The target is a DUF3887 domain-containing protein from Aquimarina: MKHTLILLFSTVLSMTITAQEADAYKKVTTSFTEHFNQQDAAAIFELYTPETQNDITKEGVAAFVKGCYSQFGKLTQTEFQNTSGKVHTYTATFEKASLSMELLLDDQDKIISIQFDQL

The starting design is a 67-residue minibinder: QDDDEDEEELEELMRFFAAMFRFRLERYELEGVSPEELIEKSRAFIALMMRVFEEFMRALLRRRQQQ

The binder's two helices cover a site with a helical side and a strand side. The target's helices offer Ala63, Phe64, Gly67 and Phe72, bordered by Glu59 and Lys66, while its strands contribute Leu99, Glu102, Gln115, Phe116 and Asp117. Every structure and binding verdict here comes from computation, not experiment. Each step alters the baseline, the best design up to that point.

## Step 1: L13M, F23D, L48W, R51Q

The binder's Leu13 starts against target Ala63 and Phe64, and its Phe23 against target Thr52. Its Leu48 meets target Phe72, Leu99, Phe116 and Asp117, and its Arg51 meets target Gln71 and Phe72. The predicted binding outlook for these four substitutions is negative.

Met13 loses target Phe64, Asp23 only grazes the strands, Trp48 trades target Phe72 and Asp117 for Phe64, and Gln51 hydrogen-bonds to target Gln118. Lost packing may be responsible, but no single change can be blamed.

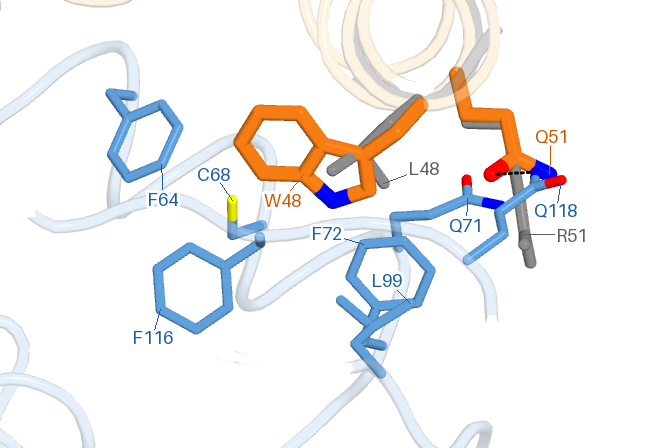
L48W and R51Q, with old side chains in gray, new ones in orange and target residues, including Phe64, Phe72 and Gln118, in blue. Throughout, dashed lines are the polar contacts of just the one model drawn; the discussion ignores those that don't recur across predictions.

## Step 2: E12R, L13I, K41Y, R51F

Binder Glu12 hydrogen-bonds to target Thr57 and lies against Glu59. The binder's Leu13 and Arg51 sit as before, and its Lys41 has no lasting partner. Given these substitutions, the binder is predicted to bind worse.

Arg12 forms a salt bridge with target Glu59, Phe51 rests on target Gly67, Ser70 and Gln71, and Tyr41 skims target Asp117. However, binder positions 13, 17 and 20 all leave target Phe64, which may outweigh the gains.

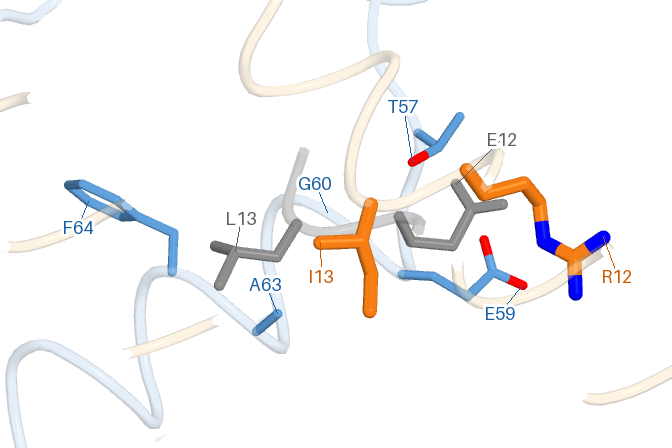
E12R and L13I beside target Thr57, Glu59, Ala63 and Phe64.

## Step 3: M14L

Binder Met14, on the first helix, makes no consistent contact with the target. In summary, M14L is a predicted improvement, and it joins the baseline.

Leu14 has no regular partner either, so the contacts do not explain the gain.

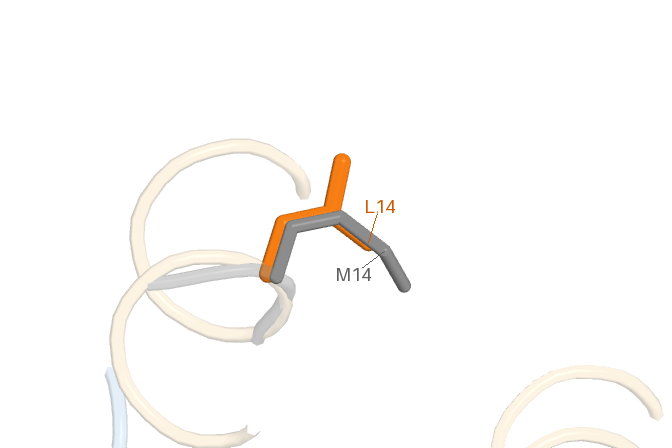
M14L, with no target residue close enough to draw.

## Step 4: E12R

This time binder Glu12, the partner of target Thr57 and Glu59, changes alone. Binding is expected to decrease sharply relative to the baseline.

The variant cannot be placed reliably on the target. A positive charge near target Glu59 looks attractive, but glutamate's hydrogen bond to Thr57 may matter more.

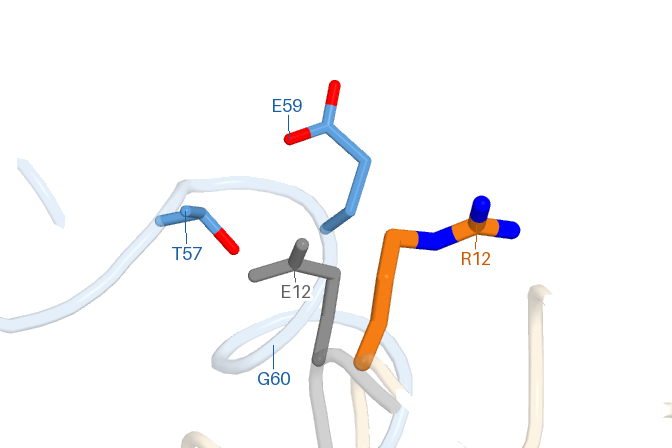
E12R with target Thr57, Glu59 and Gly60.

## Step 5: F23M

In the current baseline, binder Phe23 lies on target Leu104, Ile112 and Ser113. Following F23M, modelled affinity drops steeply.

Met23 settles on target Thr52 instead. Hydrogen bonds also vanish between binder Arg15 and the target's Asn54 and Asp55 backbone, and between binder Met20 and target Gln115. In this setting, the ring may help position the first helix.

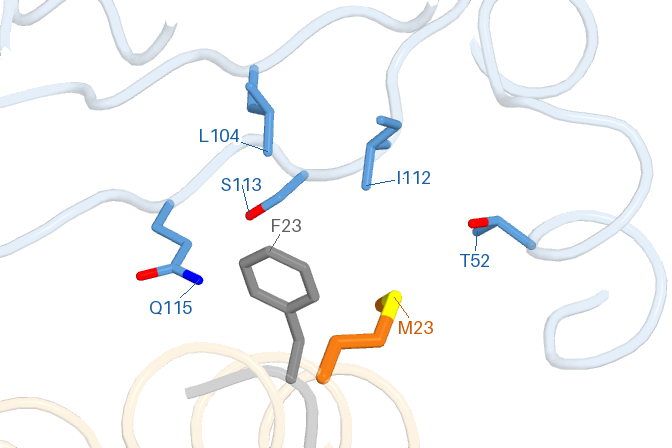
F23M among target Thr52, Leu104, Ile112 and Ser113.

## Step 6: E9A, R51F, E55D, F56M

Binder Glu9 forms a salt bridge with target Lys66. The binder's Arg51, Glu55 and Phe56 together cover target Ala63, Ser70, Gln71 and Phe72. For this set, the model expects binding to fall a long way.

Ala9 loses the salt bridge and Met56 hardly reaches target Ala63. Phe51 keeps the old partners and Asp55 hydrogen-bonds to target Ser70, apparently too little to compensate. The individual effects cannot be separated.

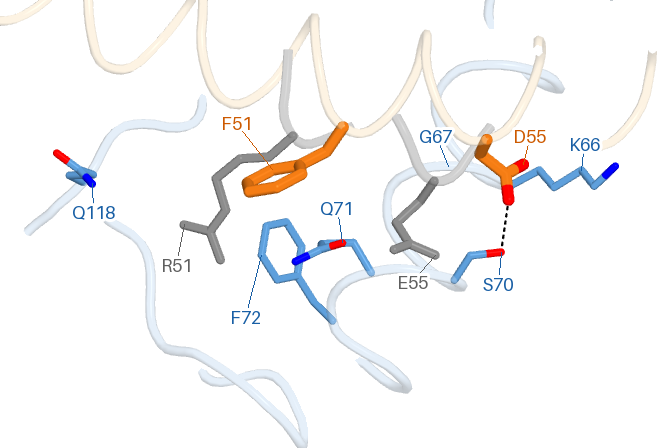
E55D and R51F facing target Gly67, Ser70, Gln71 and Phe72.

## Step 7: R24Q

Binder Arg24 hydrogen-bonds to target Gln115 and pairs with the charge of Asp117. The computed outlook for R24Q is strongly negative.

Gln24 still touches target Gln115 but makes neither polar link, and binder Met20 slips off target Phe64. These acidic strands probably call for arginine's reach and charge.

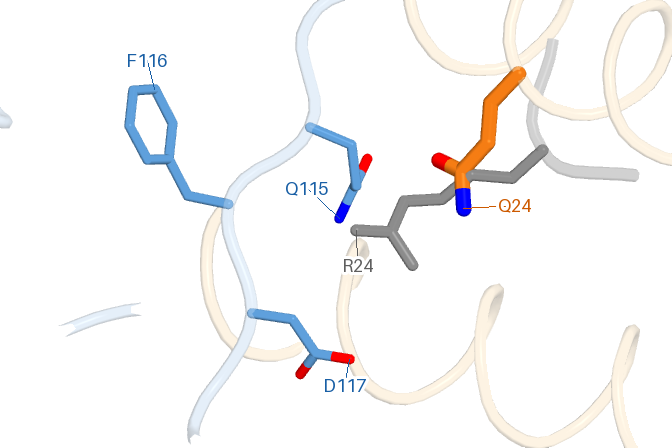
R24Q next to target Gln115, Phe116 and Asp117.

## Step 8: E12K

Binder Glu12, hydrogen-bonded to target Thr57, now becomes lysine. With E12K, the binder is expected to bind far worse.

No dependable binding arrangement emerges. Like arginine, lysine cannot accept a hydrogen bond through its side chain, which may be what this position needs.

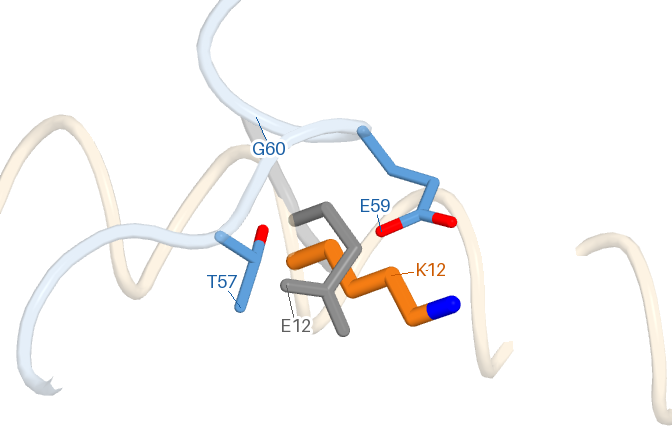
E12K with target Thr57, Glu59 and Gly60.

## Step 9: E9Q, M20N, L48F, Q66R

The binder's Glu9 pairs with target Lys66, its Met20 touches target Phe64 and Gln115, and its Leu48 touches target Phe116 and Asp117. Binder Gln66 has no stable contact. Taken together, the substitutions are a predicted setback.

Phe48 reaches a broad hydrophobic patch, but Gln9 gives up the salt bridge, Asn20 keeps only a backbone hydrogen bond to target Gln115, and Arg66 stays unengaged. The losses could be masking a useful change.

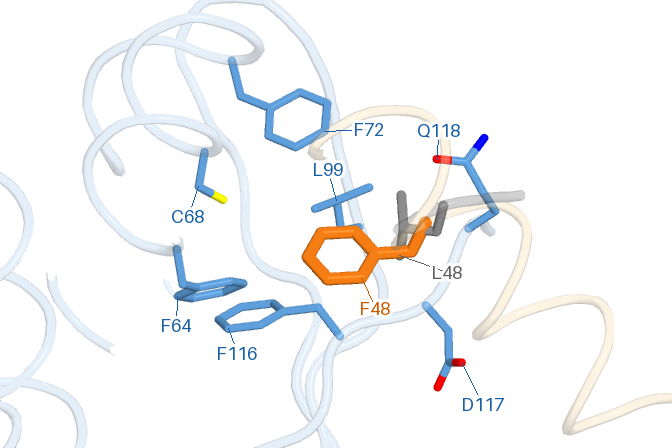
L48F among target Phe64, Cys68, Phe72, Leu99 and Phe116.

## Step 10: V52A

Binder Val52 nestles against target Phe64, Gly67 and Cys68. Once it becomes alanine, binding is expected to decrease greatly.

The model finds no convincing placement. Glycine leaves room on the target helix, and alanine is plausibly too small to fill it.

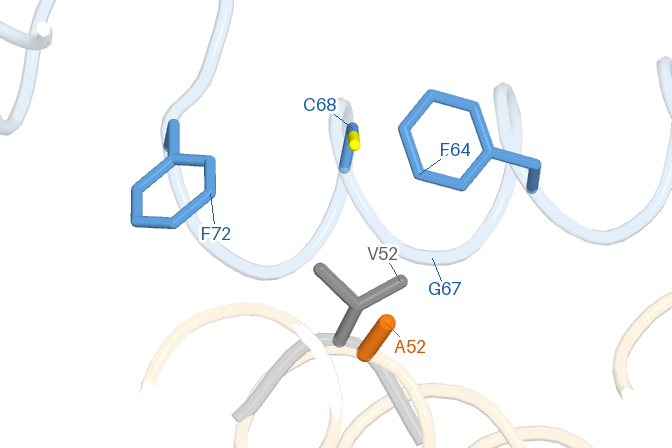
V52A laid onto the earlier design's pose, with target Phe64, Gly67, Cys68 and Phe72.

## Step 11: L48F

Binder Leu48, resting on target Phe116 and Asp117, now changes alone. Predicted affinity increases, and L48F enters the baseline.

Phe48 keeps both partners and adds target Phe64, Cys68, Phe72 and Leu99. Its ring appears to fill an aromatic pocket between helix and strands. This suggests that the loss in step 9 came from the accompanying substitutions.

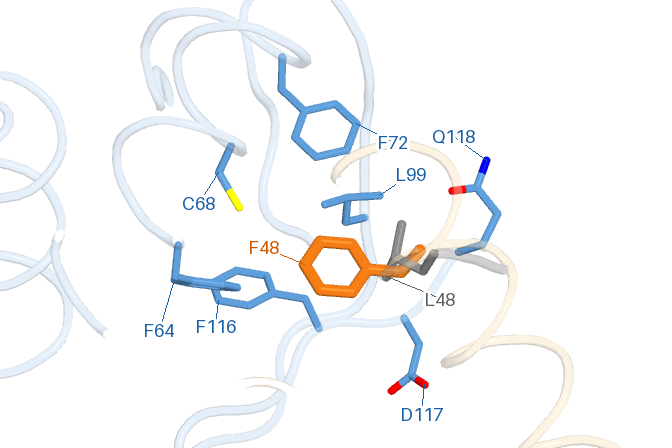
L48F with target Phe64, Cys68, Phe72, Leu99, Phe116 and Asp117.

## Step 12: A19V, F23M, F45M, F53I

The binder's Ala19 grazes target Asp55 and Ile56, and its Phe23 lies on target Ile112 and Ser113. Its Phe45 makes a backbone hydrogen bond to target Asp117, while its Phe53 has no regular contact. The model expects binding to rise, and all four substitutions carry forward.

Val19 now presses on target Asp55 and Ile56, Met45 adds contact with target Gln115, and binder Arg24 gains a salt bridge to target Glu102. Ile53 remains unengaged. Unlike in step 5, Met23 stays on target Ile112, so its effect may depend on its neighbors. The credit belongs to the group.

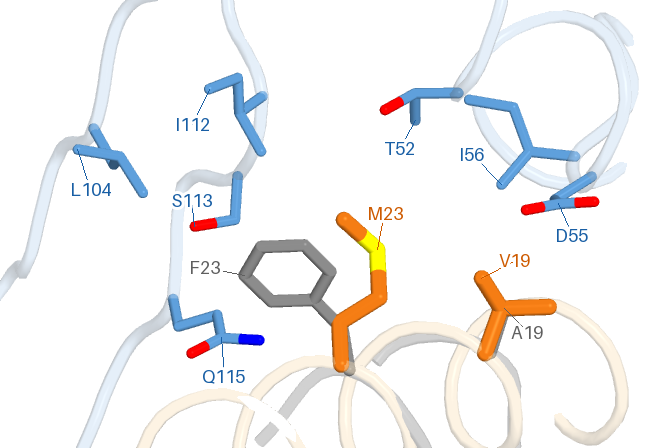
F23M and A19V near target Asp55, Ile56, Ile112 and Ser113.

## Step 13: F56Y

Binder Phe56 covers target Ala63 and Gly67. The predicted outlook for F56Y is neutral, so the baseline stands.

Tyr56 keeps that packing and hydrogen-bonds to the backbone of target Ala63. The new bond may only repay the cost of taking the hydroxyl out of water.

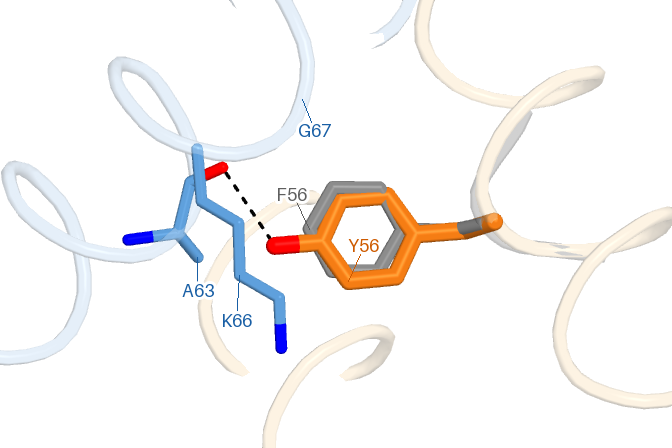
F56Y beside target Ala63, Lys66 and Gly67.

## Step 14: D2T, L38T

Neither binder Asp2, in the opening loop, nor binder Leu38, on the second helix, steadily touches the target. Given two threonines, the binder is predicted to bind better, and both are kept.

Neither threonine finds a lasting partner, and binder Arg51 leaves target Gln71. The contacts offer no explanation for the gain.

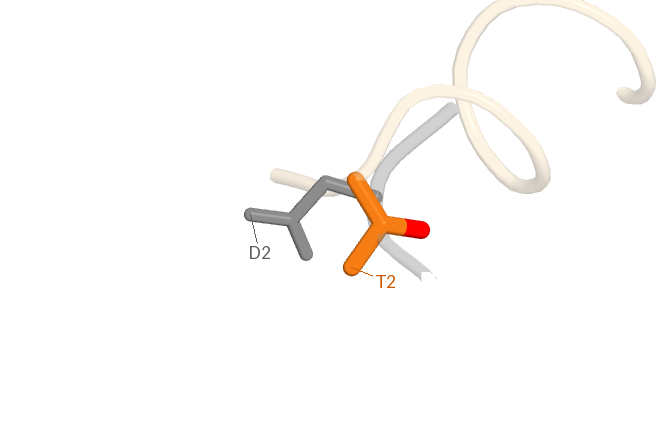
D2T, with no target residue near enough to show.

## Step 15: M20Q, F56Y

Binder Met20 makes a backbone hydrogen bond to target Gln115, and binder Phe56 covers target Ala63 and Gly67. The pair amounts to a neutral change in the prediction and is not kept.

Gln20 adds a second hydrogen bond to target Gln115, and Tyr56 again bonds to target Ala63. Extra hydrogen bonds need not strengthen predicted binding.

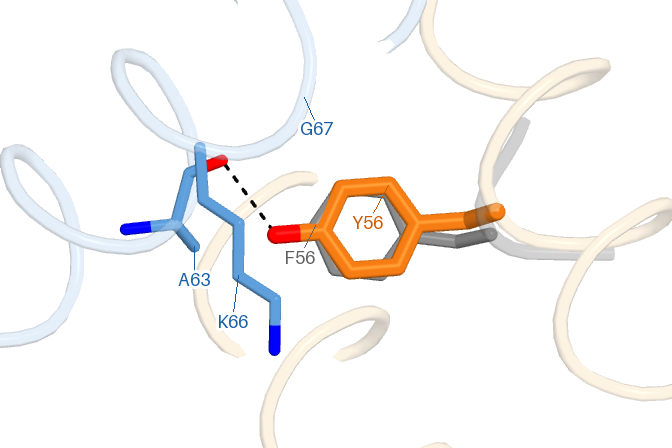
F56Y with target Ala63, Lys66 and Gly67.

## Step 16: A59M

Binder Ala59, on the second helix, has no steady partner. With A59M, binding is expected to stay level, leaving the baseline unchanged.

Met59 reaches target Lys66 and Ser70, but this polar rim probably offers little hydrophobic surface to bury.

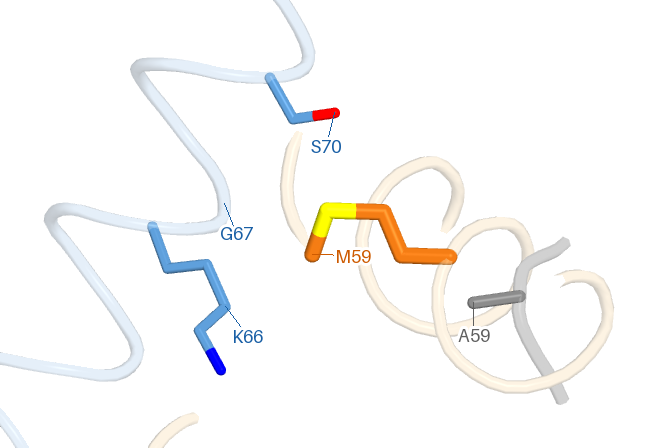
A59M near target Lys66, Gly67 and Ser70.

## Step 17: D6L

Binder Asp6 sits early in the first helix, without lasting target contact. Modelled affinity is maintained after D6L, and the baseline keeps aspartate.

Leu6 only brushes target Lys66, so it seems too peripheral to matter.

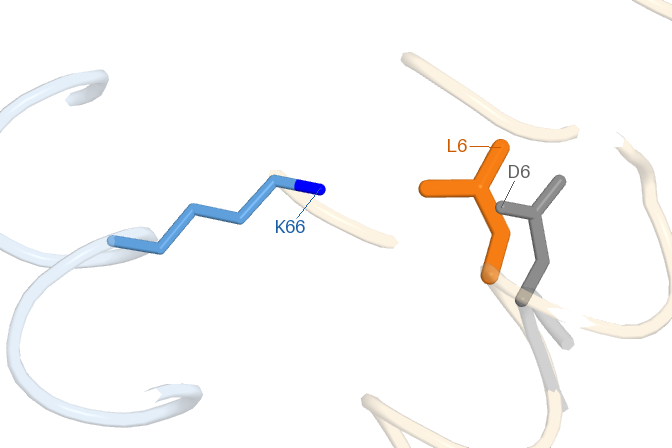
D6L near target Lys66.

## Step 18: F56Y

Binder Phe56, still over target Ala63 and Gly67, changes alone on the baseline from step 14. The model expects binding to hold, and phenylalanine stays.

The hydrogen bond to the backbone of target Ala63 returns, again suggesting that the hydroxyl adds little to the ring.

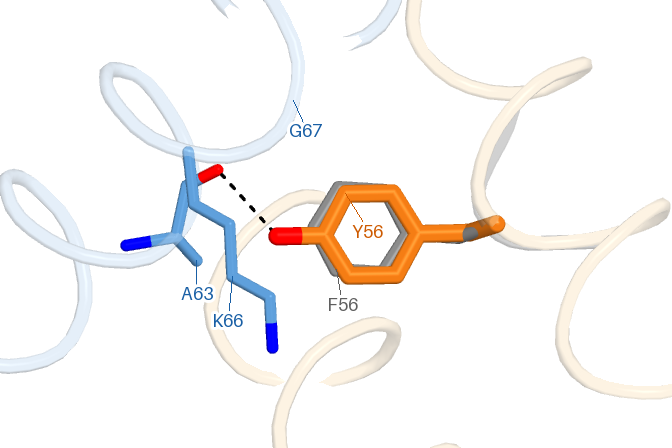
F56Y facing target Ala63, Lys66 and Gly67.

## Step 19: E9V, E12Q

Binder Glu9 pairs with target Lys66, and binder Glu12 hydrogen-bonds to target Thr57. The computed outlook for neutralizing both is negative.

Gln12 preserves the old contacts, while Val9 exchanges the salt bridge for contact with target Ala63. The lost bridge is a plausible cause, though neither substitution is tested alone.

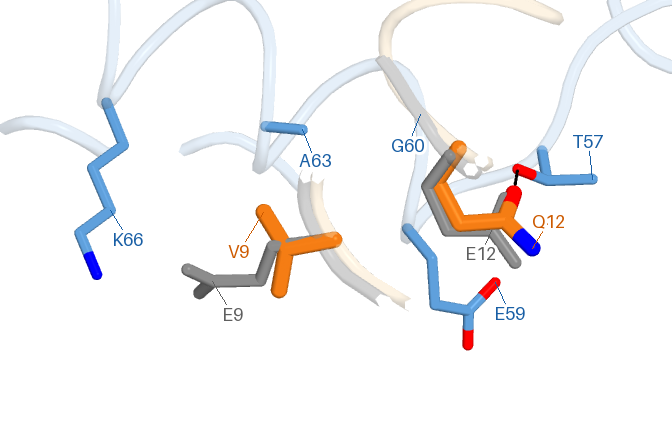
E12Q and E9V with target Thr57, Glu59, Ala63 and Lys66.

## What the target wants

The best design comes from step 14 and is predicted to bind far better than the start. It carries D2T, M14L, A19V, F23M, L38T, F45M, L48F and F53I.

Its sequence is: QTDDEDEEELEELLRFFAVMFRMRLERYELEGVSPEETIEKSRAMIAFMMRVIEEFMRALLRRRQQQ

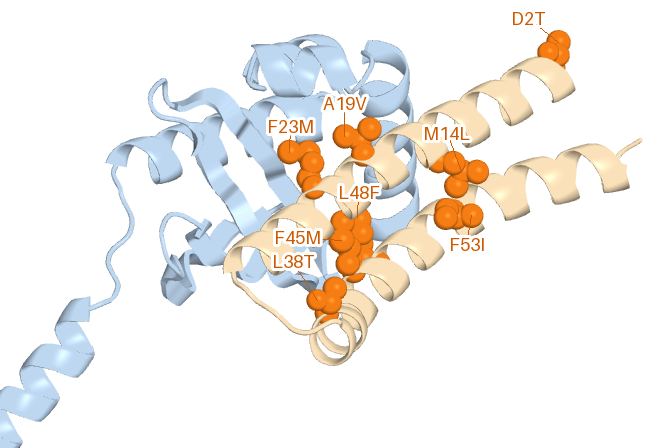
The final complex, with the target pale blue, the binder pale orange and side chains that differ from the start as orange spheres.

The predictions favor a hydrophobic center. Binder position 48 does best with phenylalanine, in the pocket lined by target Phe64, Phe72, Leu99 and Phe116, and position 52 needs more bulk than alanine over target Gly67. The binder's Leu13, Phe16 and Phe17 surround target Phe64, and either phenylalanine or tyrosine serves at binder position 56. Its Val19, Met23 and Met45 are supported only as part of a group.

Around that center, the predictions favor specific polar partners: binder Glu12 for target Thr57, binder Arg24 for target Glu102, Gln115 and Asp117, and, less certainly, binder Glu9 for target Lys66. They argue against a positive charge at binder position 12, replacing its Arg24 with glutamine, or shrinking its Val52, and they give little reward for extra contacts along the polar rim.